Tuning a minibinder against a bacterial TfoX/Sxy family protein

The surface this binder covers on its target, a bacterial TfoX/Sxy family protein, is made mostly of strands and loops. It combines exposed phenylalanines and methionines with polar and charged side chains. The 71-residue binder meets it mainly through its second and third helices.

Target sequence: MSLNQDILDYYTDRLSLLGKINVKRMFGGAGFYLNGRMFALTDGETVYLKGDEQNRARFESRKMEQFAPFDDKPEMRMHYYSLSSEDLEDDDALRELGMLAVEAANRAAAKKKSSPTKRANTRK

Starting binder: MSKDEKKMREYFEEVREEAEKLIKEYDDEIDDEQYDILKEFFFALLKLRHTMSPEEAIKYLRKFFKKFLGR

A model of the two together, with the target as the first chain:
């Protein structure tokens, strides 16, 4: 239910290898932001990295499973991929896989360029 | 319109109406990035329209919002 702050601090510290991380609590856990774009989230047990068409094959080749919020409906999958504790603790793996997620977040933001709501994002 | 198209439109409208209601209840707590995740979940439910009733979909939508806010 509640997210342990020590674990959140640990995840935040590790992910800051990628840059300055802002954190918001969500999903009984937290979302991790870089430059105002969410690239990762956690449920308190696992860190999940944002996926898209460009990085899906790489995440799948590392056997990273998609985030499924409900155990009884595993087919309800989100485009976020589990980061193993081994990869989270490996600077080189974390940098590679984490940057793939950051780039996916950047691509998603770029796709929204035609909408006036991009200017309305100031009401965050 | 075919029977399948009418069923799909009814499914979409029922789930969309509940999503909008829930978003209004949490509006000032949801940023644009969190909103995108909620939209992704909504479209994941639409993909399951052939194996899931609107009532079942709304049940998971409510569970997702509850889990999403950590309350």
């Amino acid at each position: 239910m509640s997210l342990n702050q020590d674990i959140l601090d640990y995840y935040t510290d590790r992910l800051s290898l990628l840059g300055k991380i802002n954190v918001k609590r969500m999903f009984g856990g937290a979302g991790f932001y870089l430059n105002g774009r969410m690239f990762a989230l956690t449920d308190g047990e696992t860190v999940y990295l944002k996926g898209d068409e460009q990085n899906r094959a790489r995440f799948e080749s590392r056997k990273m499973e998609q985030f499924a919020p409900f155990d009884d409906k595993p087919e309800m999958r989100m485009h976020y991929y589990s980061l193993s504790s081994e990869d989270l603790e490996d600077d080189d793996a974390l940098r590679e896989l984490g940057m793939l997620a950051v780039e996916a977040a950047n691509r998603a933001a770029a796709k929204k360029k035609s909408s006036p709501t991009k200017r309305a994002n100031t009401r965050k | 319109m075919s029977k399948d198209e009418k069923k799909m439109r009814e499914y979409f409208e029922e789930v969309r109406e509940e999503a909008e209601k829930l978003i209004k209840e949490y509006d000032d707590e949801i940023d644009d990035e969190q909103y995108d995740i909620l939209k992704e979940f909504f479209f994941a439910l639409l993909k399951l329209r052939h194996t899931m009733s609107p009532e079942e979909a709304i049940k998971y939508l409510r569970k997702f919002f509850k889990k999403f806010l950590g309350r």

Every structure here is computed, and every gain, loss or tie is an estimate rather than a measurement. Each design is built on and compared with the template, meaning the best binder so far. Mutations always refer to the binder.

Design 1. Tyr60→Leu, in helix 3, is predicted to reduce affinity. The tyrosine lies against target Phe70, Asp72, Lys73 and Met76 and hydrogen bonds to Asp72. Leucine keeps only Phe70 and Lys73, and binder Glu56 loses its salt bridge to Lys73. New polar contacts elsewhere do not make up the difference, so this loop probably favors the ring's reach and its hydroxyl. Tyr60 stays.

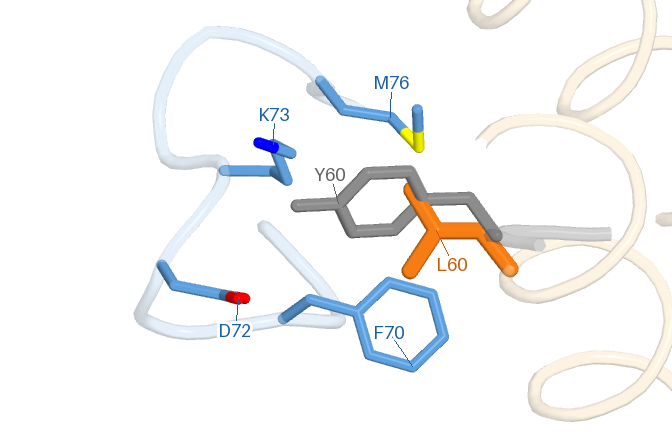
Tyr60→Leu beside target Phe70, Asp72, Lys73 and Met76, with the old side chain gray, the new one orange and the target's residues blue. These views use one predicted model apiece and draw its polar contacts as dashes; the discussion ignores those that don't recur across predictions.

Design 2. Relative to the template, Phe68→Met in helix 3 strengthens the predicted association. Methionine keeps the contact and backbone hydrogen bond with target Phe27 but gives up Met26. Binder Glu29 and Gln34 gain hydrogen bonds to target Lys24, while binder Ile37 loses target Tyr80. A flexible side chain may let this end of the interface settle more comfortably. Met68 joins the template.

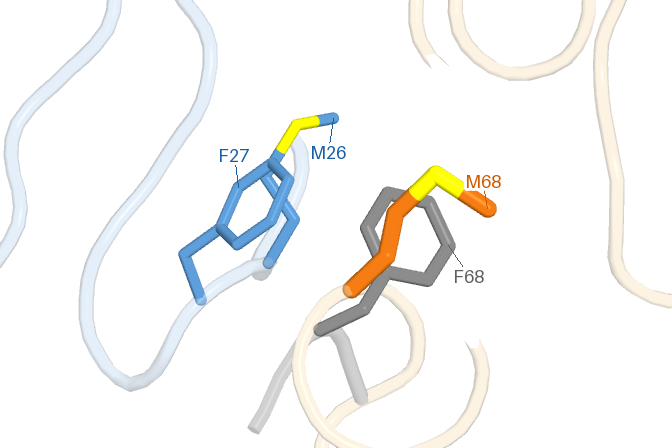
Phe68→Met with target Met26 and Phe27.

Design 3. Modelled binding by the Ala44→Val variant surpasses that of the template. This helix 2 alanine only grazes target Arg77, whereas valine rests against Met76. Binder Leu45 and Met52 lose contacts with target Met76 and Lys73 respectively, and binder Glu40 loses a hydrogen bond to His79. A modest addition of hydrophobic bulk seems to fill a gap well enough to outweigh this. Val44 is carried forward.

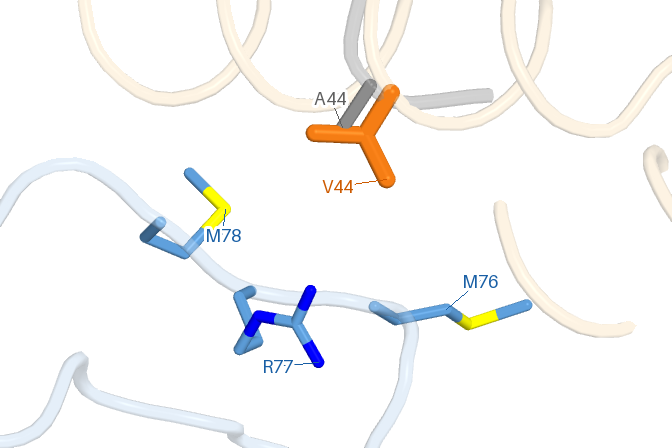
Ala44→Val with target Met76, Arg77 and Met78.

Design 4. Gln34→Met in helix 2 with Lys63→Leu in helix 3 comes out affinity-neutral in the prediction. Binder Met34 still touches target Lys24 and Met26 but cannot make glutamine's hydrogen bond to Lys24. Leu63 meets target Phe70 just as the lysine does, presumably because a lysine's hydrocarbon stem already serves that purpose. Neither mutation is kept.

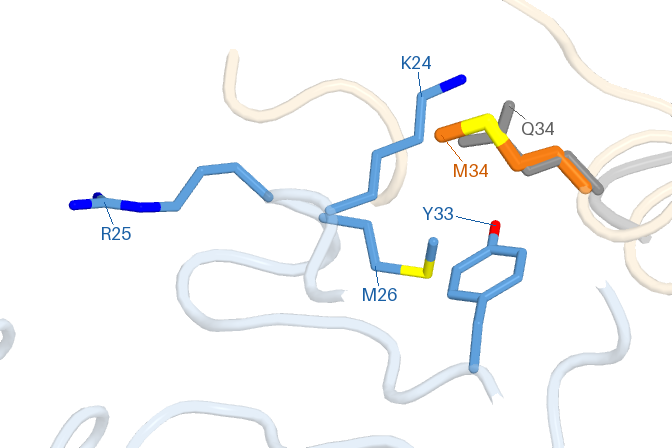
Gln34→Met with target Lys24, Arg25, Met26 and Tyr33.

Design 5. Lys67→Ala, in helix 3, leaves the predicted association about where the template has it. Alanine retains both the contact with target Phe27 and the backbone hydrogen bond to it, which needs no long side chain. The lost contact with target Pro69 apparently matters little, as does binder Ile37 slipping off Phe27. The template keeps Lys67.

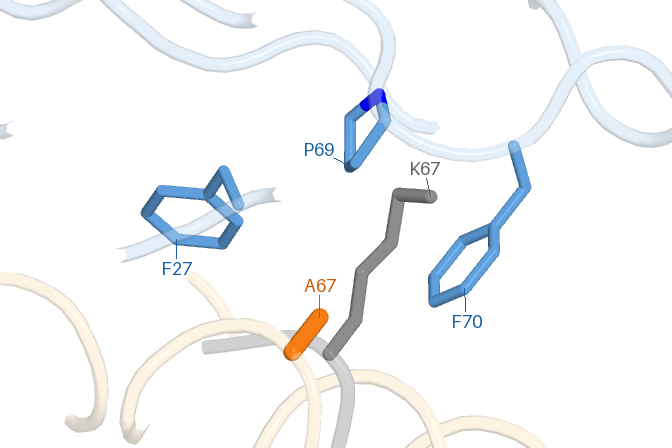
Lys67→Ala with target Phe27, Pro69 and Phe70.

Design 6. Predicted binding by the Phe41→Leu variant trails the template's. From helix 2, the phenylalanine spans target Phe70, Met76 and Met78, while leucine reaches only Met78. Binder Met52 regains target Lys73, but that is not enough. Aromatic rings pair well with methionines and other rings, and a smaller aliphatic group probably leaves this cluster underfilled. Phe41 stays.

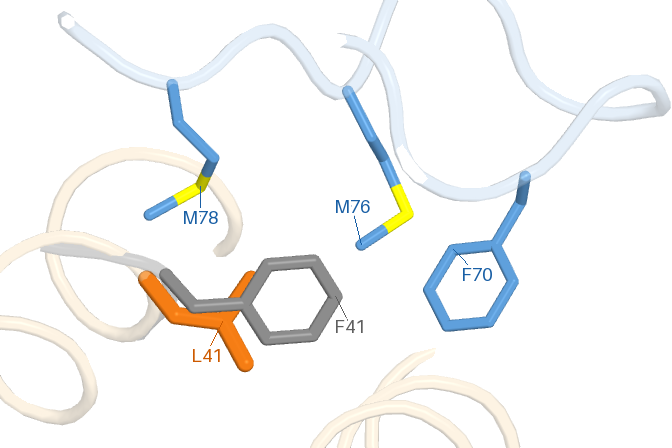
Phe41→Leu with target Phe70, Met76 and Met78.

Design 7. Leu45→Tyr, in helix 2, is predicted to be strongly affinity-reducing and is dropped. The leucine only brushes target Met76, and tyrosine makes no lasting contact at all. Binder Glu40 and Lys67 even gain contacts, so the interface does not explain a loss this large. One possibility is that the bulky ring disturbs how the binder's own helices fit together.

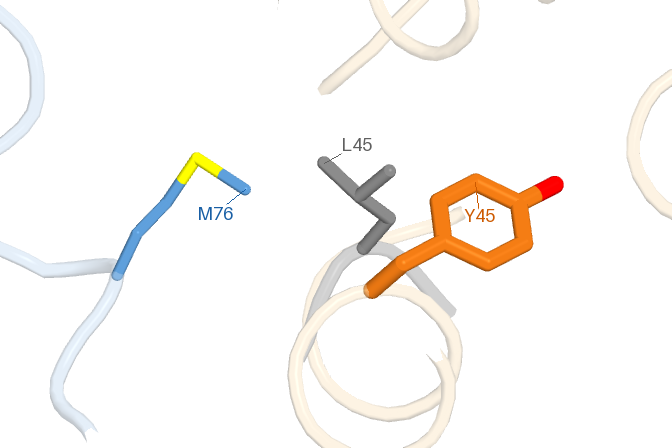
Leu45→Tyr with target Met76.

Design 8. Against the template, Phe64→Arg in helix 3 greatly weakens the predicted association. The phenylalanine nestles among target Phe27, Pro69, Phe70 and Met78. With arginine, the binder cannot be placed reliably on the target, so there are no new contacts to interpret. Putting a charge into so nonpolar a site is the likely problem. Phe64 is retained.

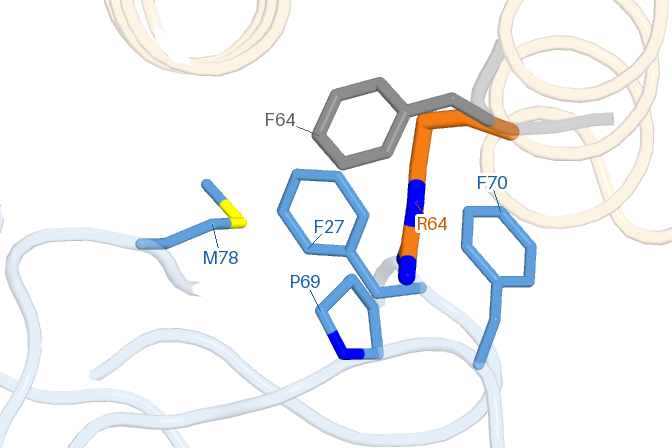
Phe64→Arg with target Phe27, Pro69, Phe70 and Met78.

Design 9. Modelled binding with Ile37→Ala and Glu40→Asp, both in helix 2, falls behind the template. The isoleucine covers target Phe27 and Met38, and the glutamate lies along Met78 and His79, hydrogen bonding to the His79 backbone. Both shorter replacements merely skim Met78. Lost reach is a plausible cause, but the cost cannot be divided between the two mutations. Both are discarded.

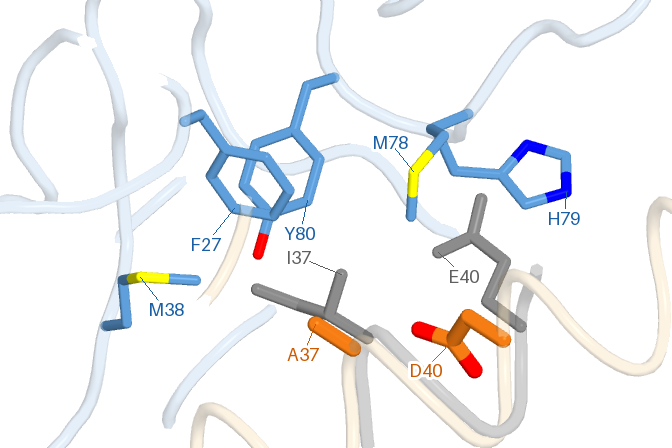
Ile37→Ala and Glu40→Asp with target Phe27, Met38, Met78, His79 and Tyr80.

Design 10. Val44→Tyr is predicted to reduce affinity sharply. Tyrosine keeps valine's contact with target Met76 and adds hydrogen bonds to the backbone of Glu75 and Met76. However, binder Glu40 loses its hold on target Met78 and His79. Taken with design 3, this suggests room for a little more than alanine, while a large ring displaces the neighboring contacts. Val44 stays.

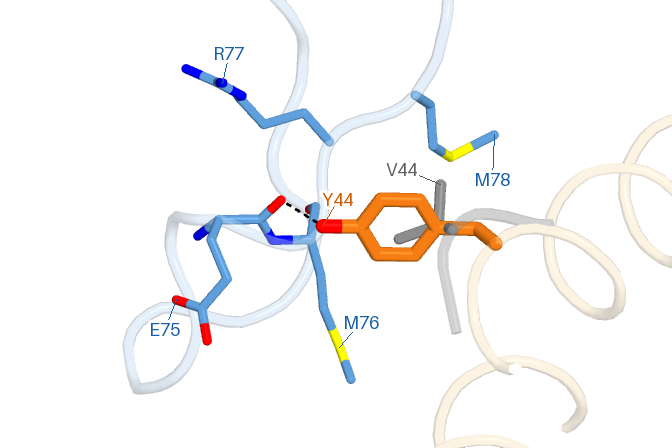
Val44→Tyr with target Glu75, Met76, Arg77 and Met78.

Design 11. Relative to the template, Ala57→Gly in helix 3 makes no real difference to the predicted association. Neither residue has a sustained contact with the target. Glycine generally makes a helix less stable, but no such cost shows in this comparison. The template is unchanged.

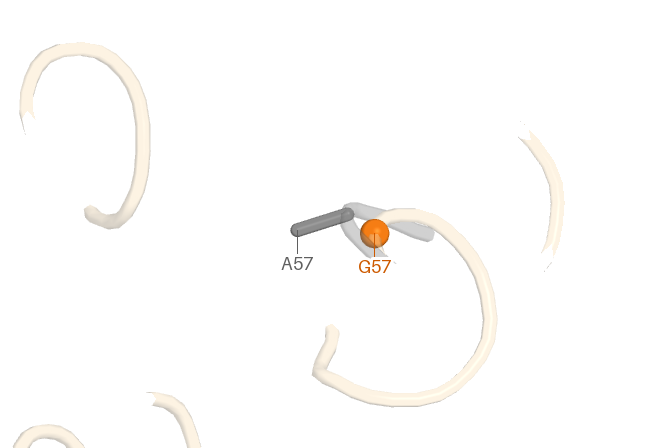
Ala57→Gly, with no target residue close enough to be drawn.

Design 12. Predicted binding by the Ile37→Glu, Leu45→Tyr variant falls far short of the template's, and no dependable bound arrangement emerges. Glutamate brings a charge to where isoleucine meets target Phe27 and Met38, which is chemically a poor match. But Leu45→Tyr is already very damaging alone in design 7, so the glutamate's share is unknown. Neither is kept.

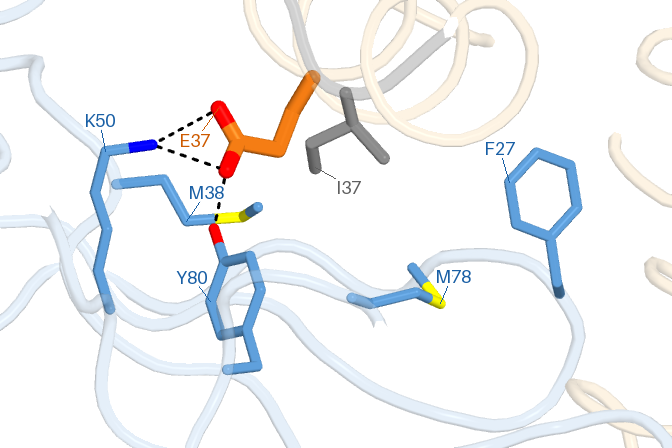
Ile37→Glu with target Phe27, Met38, Lys50, Met78 and Tyr80.

Design 13. Glu29→Val in helix 1 with Glu56→Asn in helix 3 is computed to be affinity-neutral. Binder position 29 hardly reaches target Lys24 with either residue. Asn56 gives up the salt bridge to target Lys73, while binder Glu40 recovers a hydrogen bond to His79. The bridge seems dispensable here, as solvent-exposed ones often are. Both glutamates remain in the template.

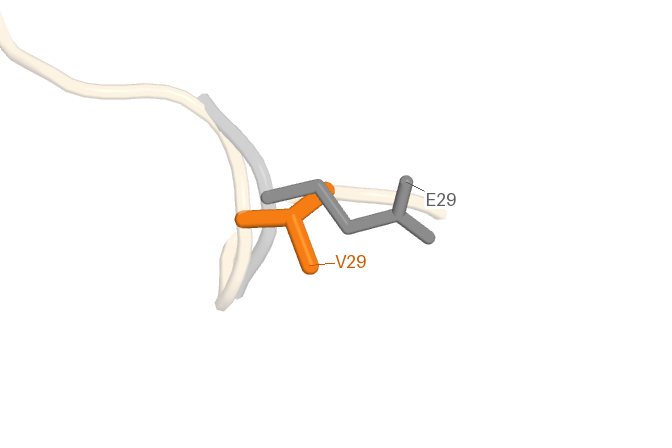
Glu29→Val, with no target residue near enough to be shown.

Design 14. Compared with the template, Ile37→Leu with Leu46→Ile, both in helix 2, strengthens the predicted association. Leu37 keeps target Phe27 and Met38 and also reaches Tyr80, and binder Lys67 picks up target Phe70. Position 46 has no regular target contact before or after. Leucine's different branching may suit the hydrophobic patch, though an indirect effect of Ile46 cannot be excluded. Both enter the template.

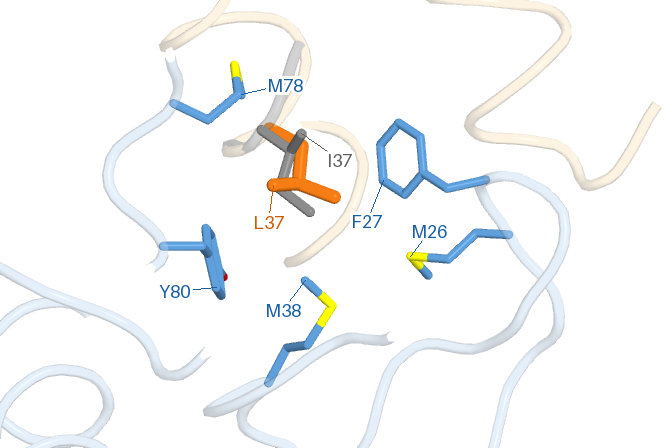
Ile37→Leu with target Met26, Phe27, Met38, Met78 and Tyr80.

Design 15. Modelled binding by the Asp32→Glu variant resembles that of the template. The aspartate, in helix 2, is only just in reach of target Lys112. The longer glutamate forms a salt bridge with target Arg119, which binder Tyr35 now touches too. Arg119 lies near the end of the target chain, where exposure and mobility could make such contacts worth little. Asp32 stays.

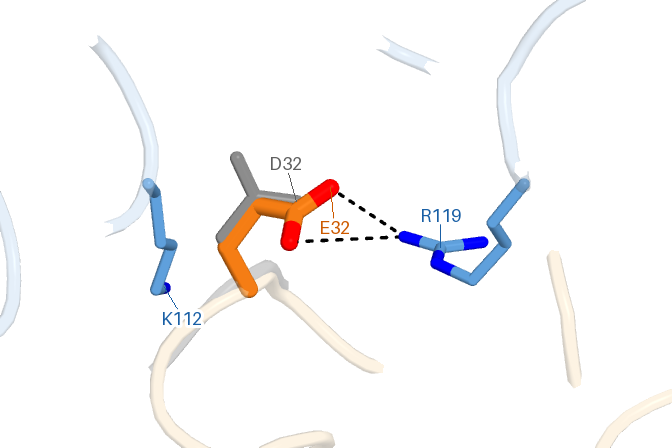
Asp32→Glu with target Lys112 and Arg119.

Design 16. Glu33→Asp with Glu40→Asn, both in helix 2, is predicted to be affinity-neutral and is not adopted. Binder Asp33 preserves the contacts with target Tyr33, Arg37 and Met38, including the hydrogen bond to the Met38 backbone. Asn40 keeps target Met78, His79 and the bond to the His79 backbone, losing the one to its side chain. Binder Asp32 also gains target Lys112. Shorter residues seem acceptable when those backbone bonds survive, so length at position 40 is unlikely to explain design 9 by itself.

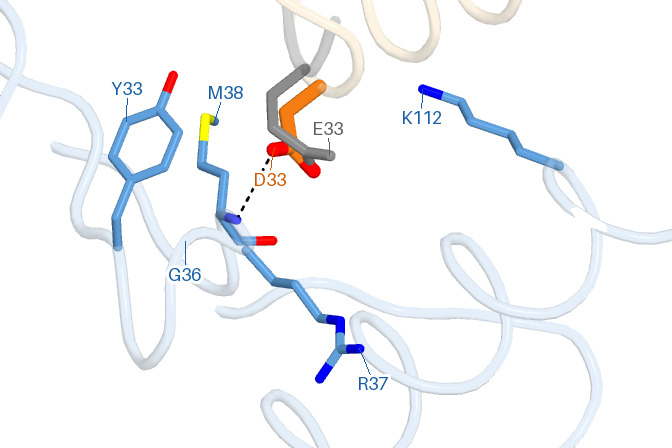
Glu33→Asp with target Tyr33, Gly36, Arg37, Met38 and Lys112.

Design 17. Gly70→Ala with Arg71→Gln, in the binder's C-terminal tail, leaves the predicted association much like the template's. Alanine extends glycine's glancing contact with target Arg25 and Met26 to Phe27 and Gly28. Gln71 makes a backbone hydrogen bond to Arg25, where the arginine has no stable contact. Such contacts from a chain end may be too loose to help. Neither mutation is kept.

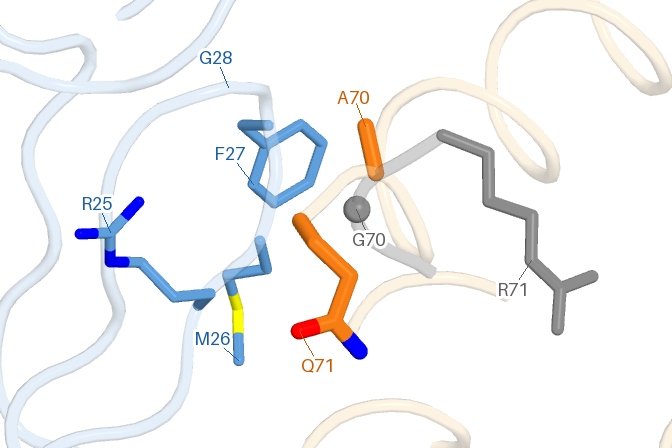
Gly70→Ala and Arg71→Gln with target Arg25, Met26, Phe27 and Gly28.

The best binder overall is design 14, carrying Ile37→Leu, Ala44→Val, Leu46→Ile and Phe68→Met. It is predicted to bind far better than the starting design, and its interface is modelled with confidence.

Final binder: MSKDEKKMREYFEEVREEAEKLIKEYDDEIDDEQYDLLKEFFFVLIKLRHTMSPEEAIKYLRKFFKKMLGR

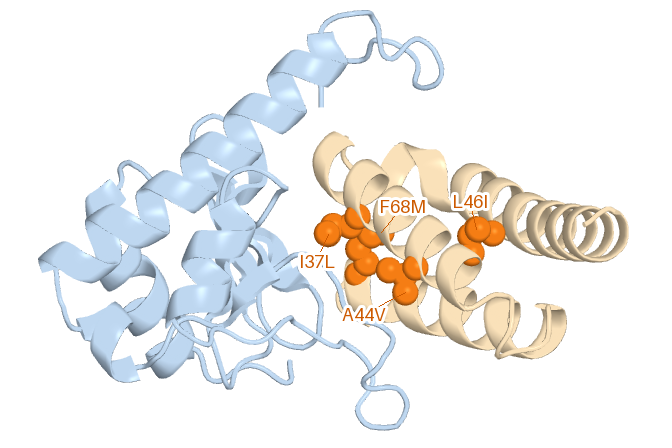
The whole final complex, with the target pale blue, the binder pale orange and the side chains that differ from the start as orange spheres.

For this target, the predictions favor a closely fitted hydrophobic center. That means binder Phe41 and Phe64 against the patch formed by target Phe27, Pro69, Phe70, Met76 and Met78, with binder Tyr60 covering the adjoining loop and hydrogen bonding to target Asp72. Around these rings, they favor moderate nonpolar side chains: valine at binder position 44 against target Met76, methionine at 68 against target Phe27, and leucine at 37 (tested only alongside Ile46) against target Phe27, Met38 and Tyr80.

At the rim, binder positions 33 and 40 appear to need polar groups that can reach the backbone of target Met38 and His79. Positions 29, 32, 34, 56, 57, 63, 67, 70 and 71 tolerate the mutations tried, and extra peripheral contacts bring no clear predicted gain. The things to avoid are leucine in place of the rings at 41 or 60, a charged residue such as arginine at 64, a bulky tyrosine at 44 or 45, and cutting back 37 and 40 together.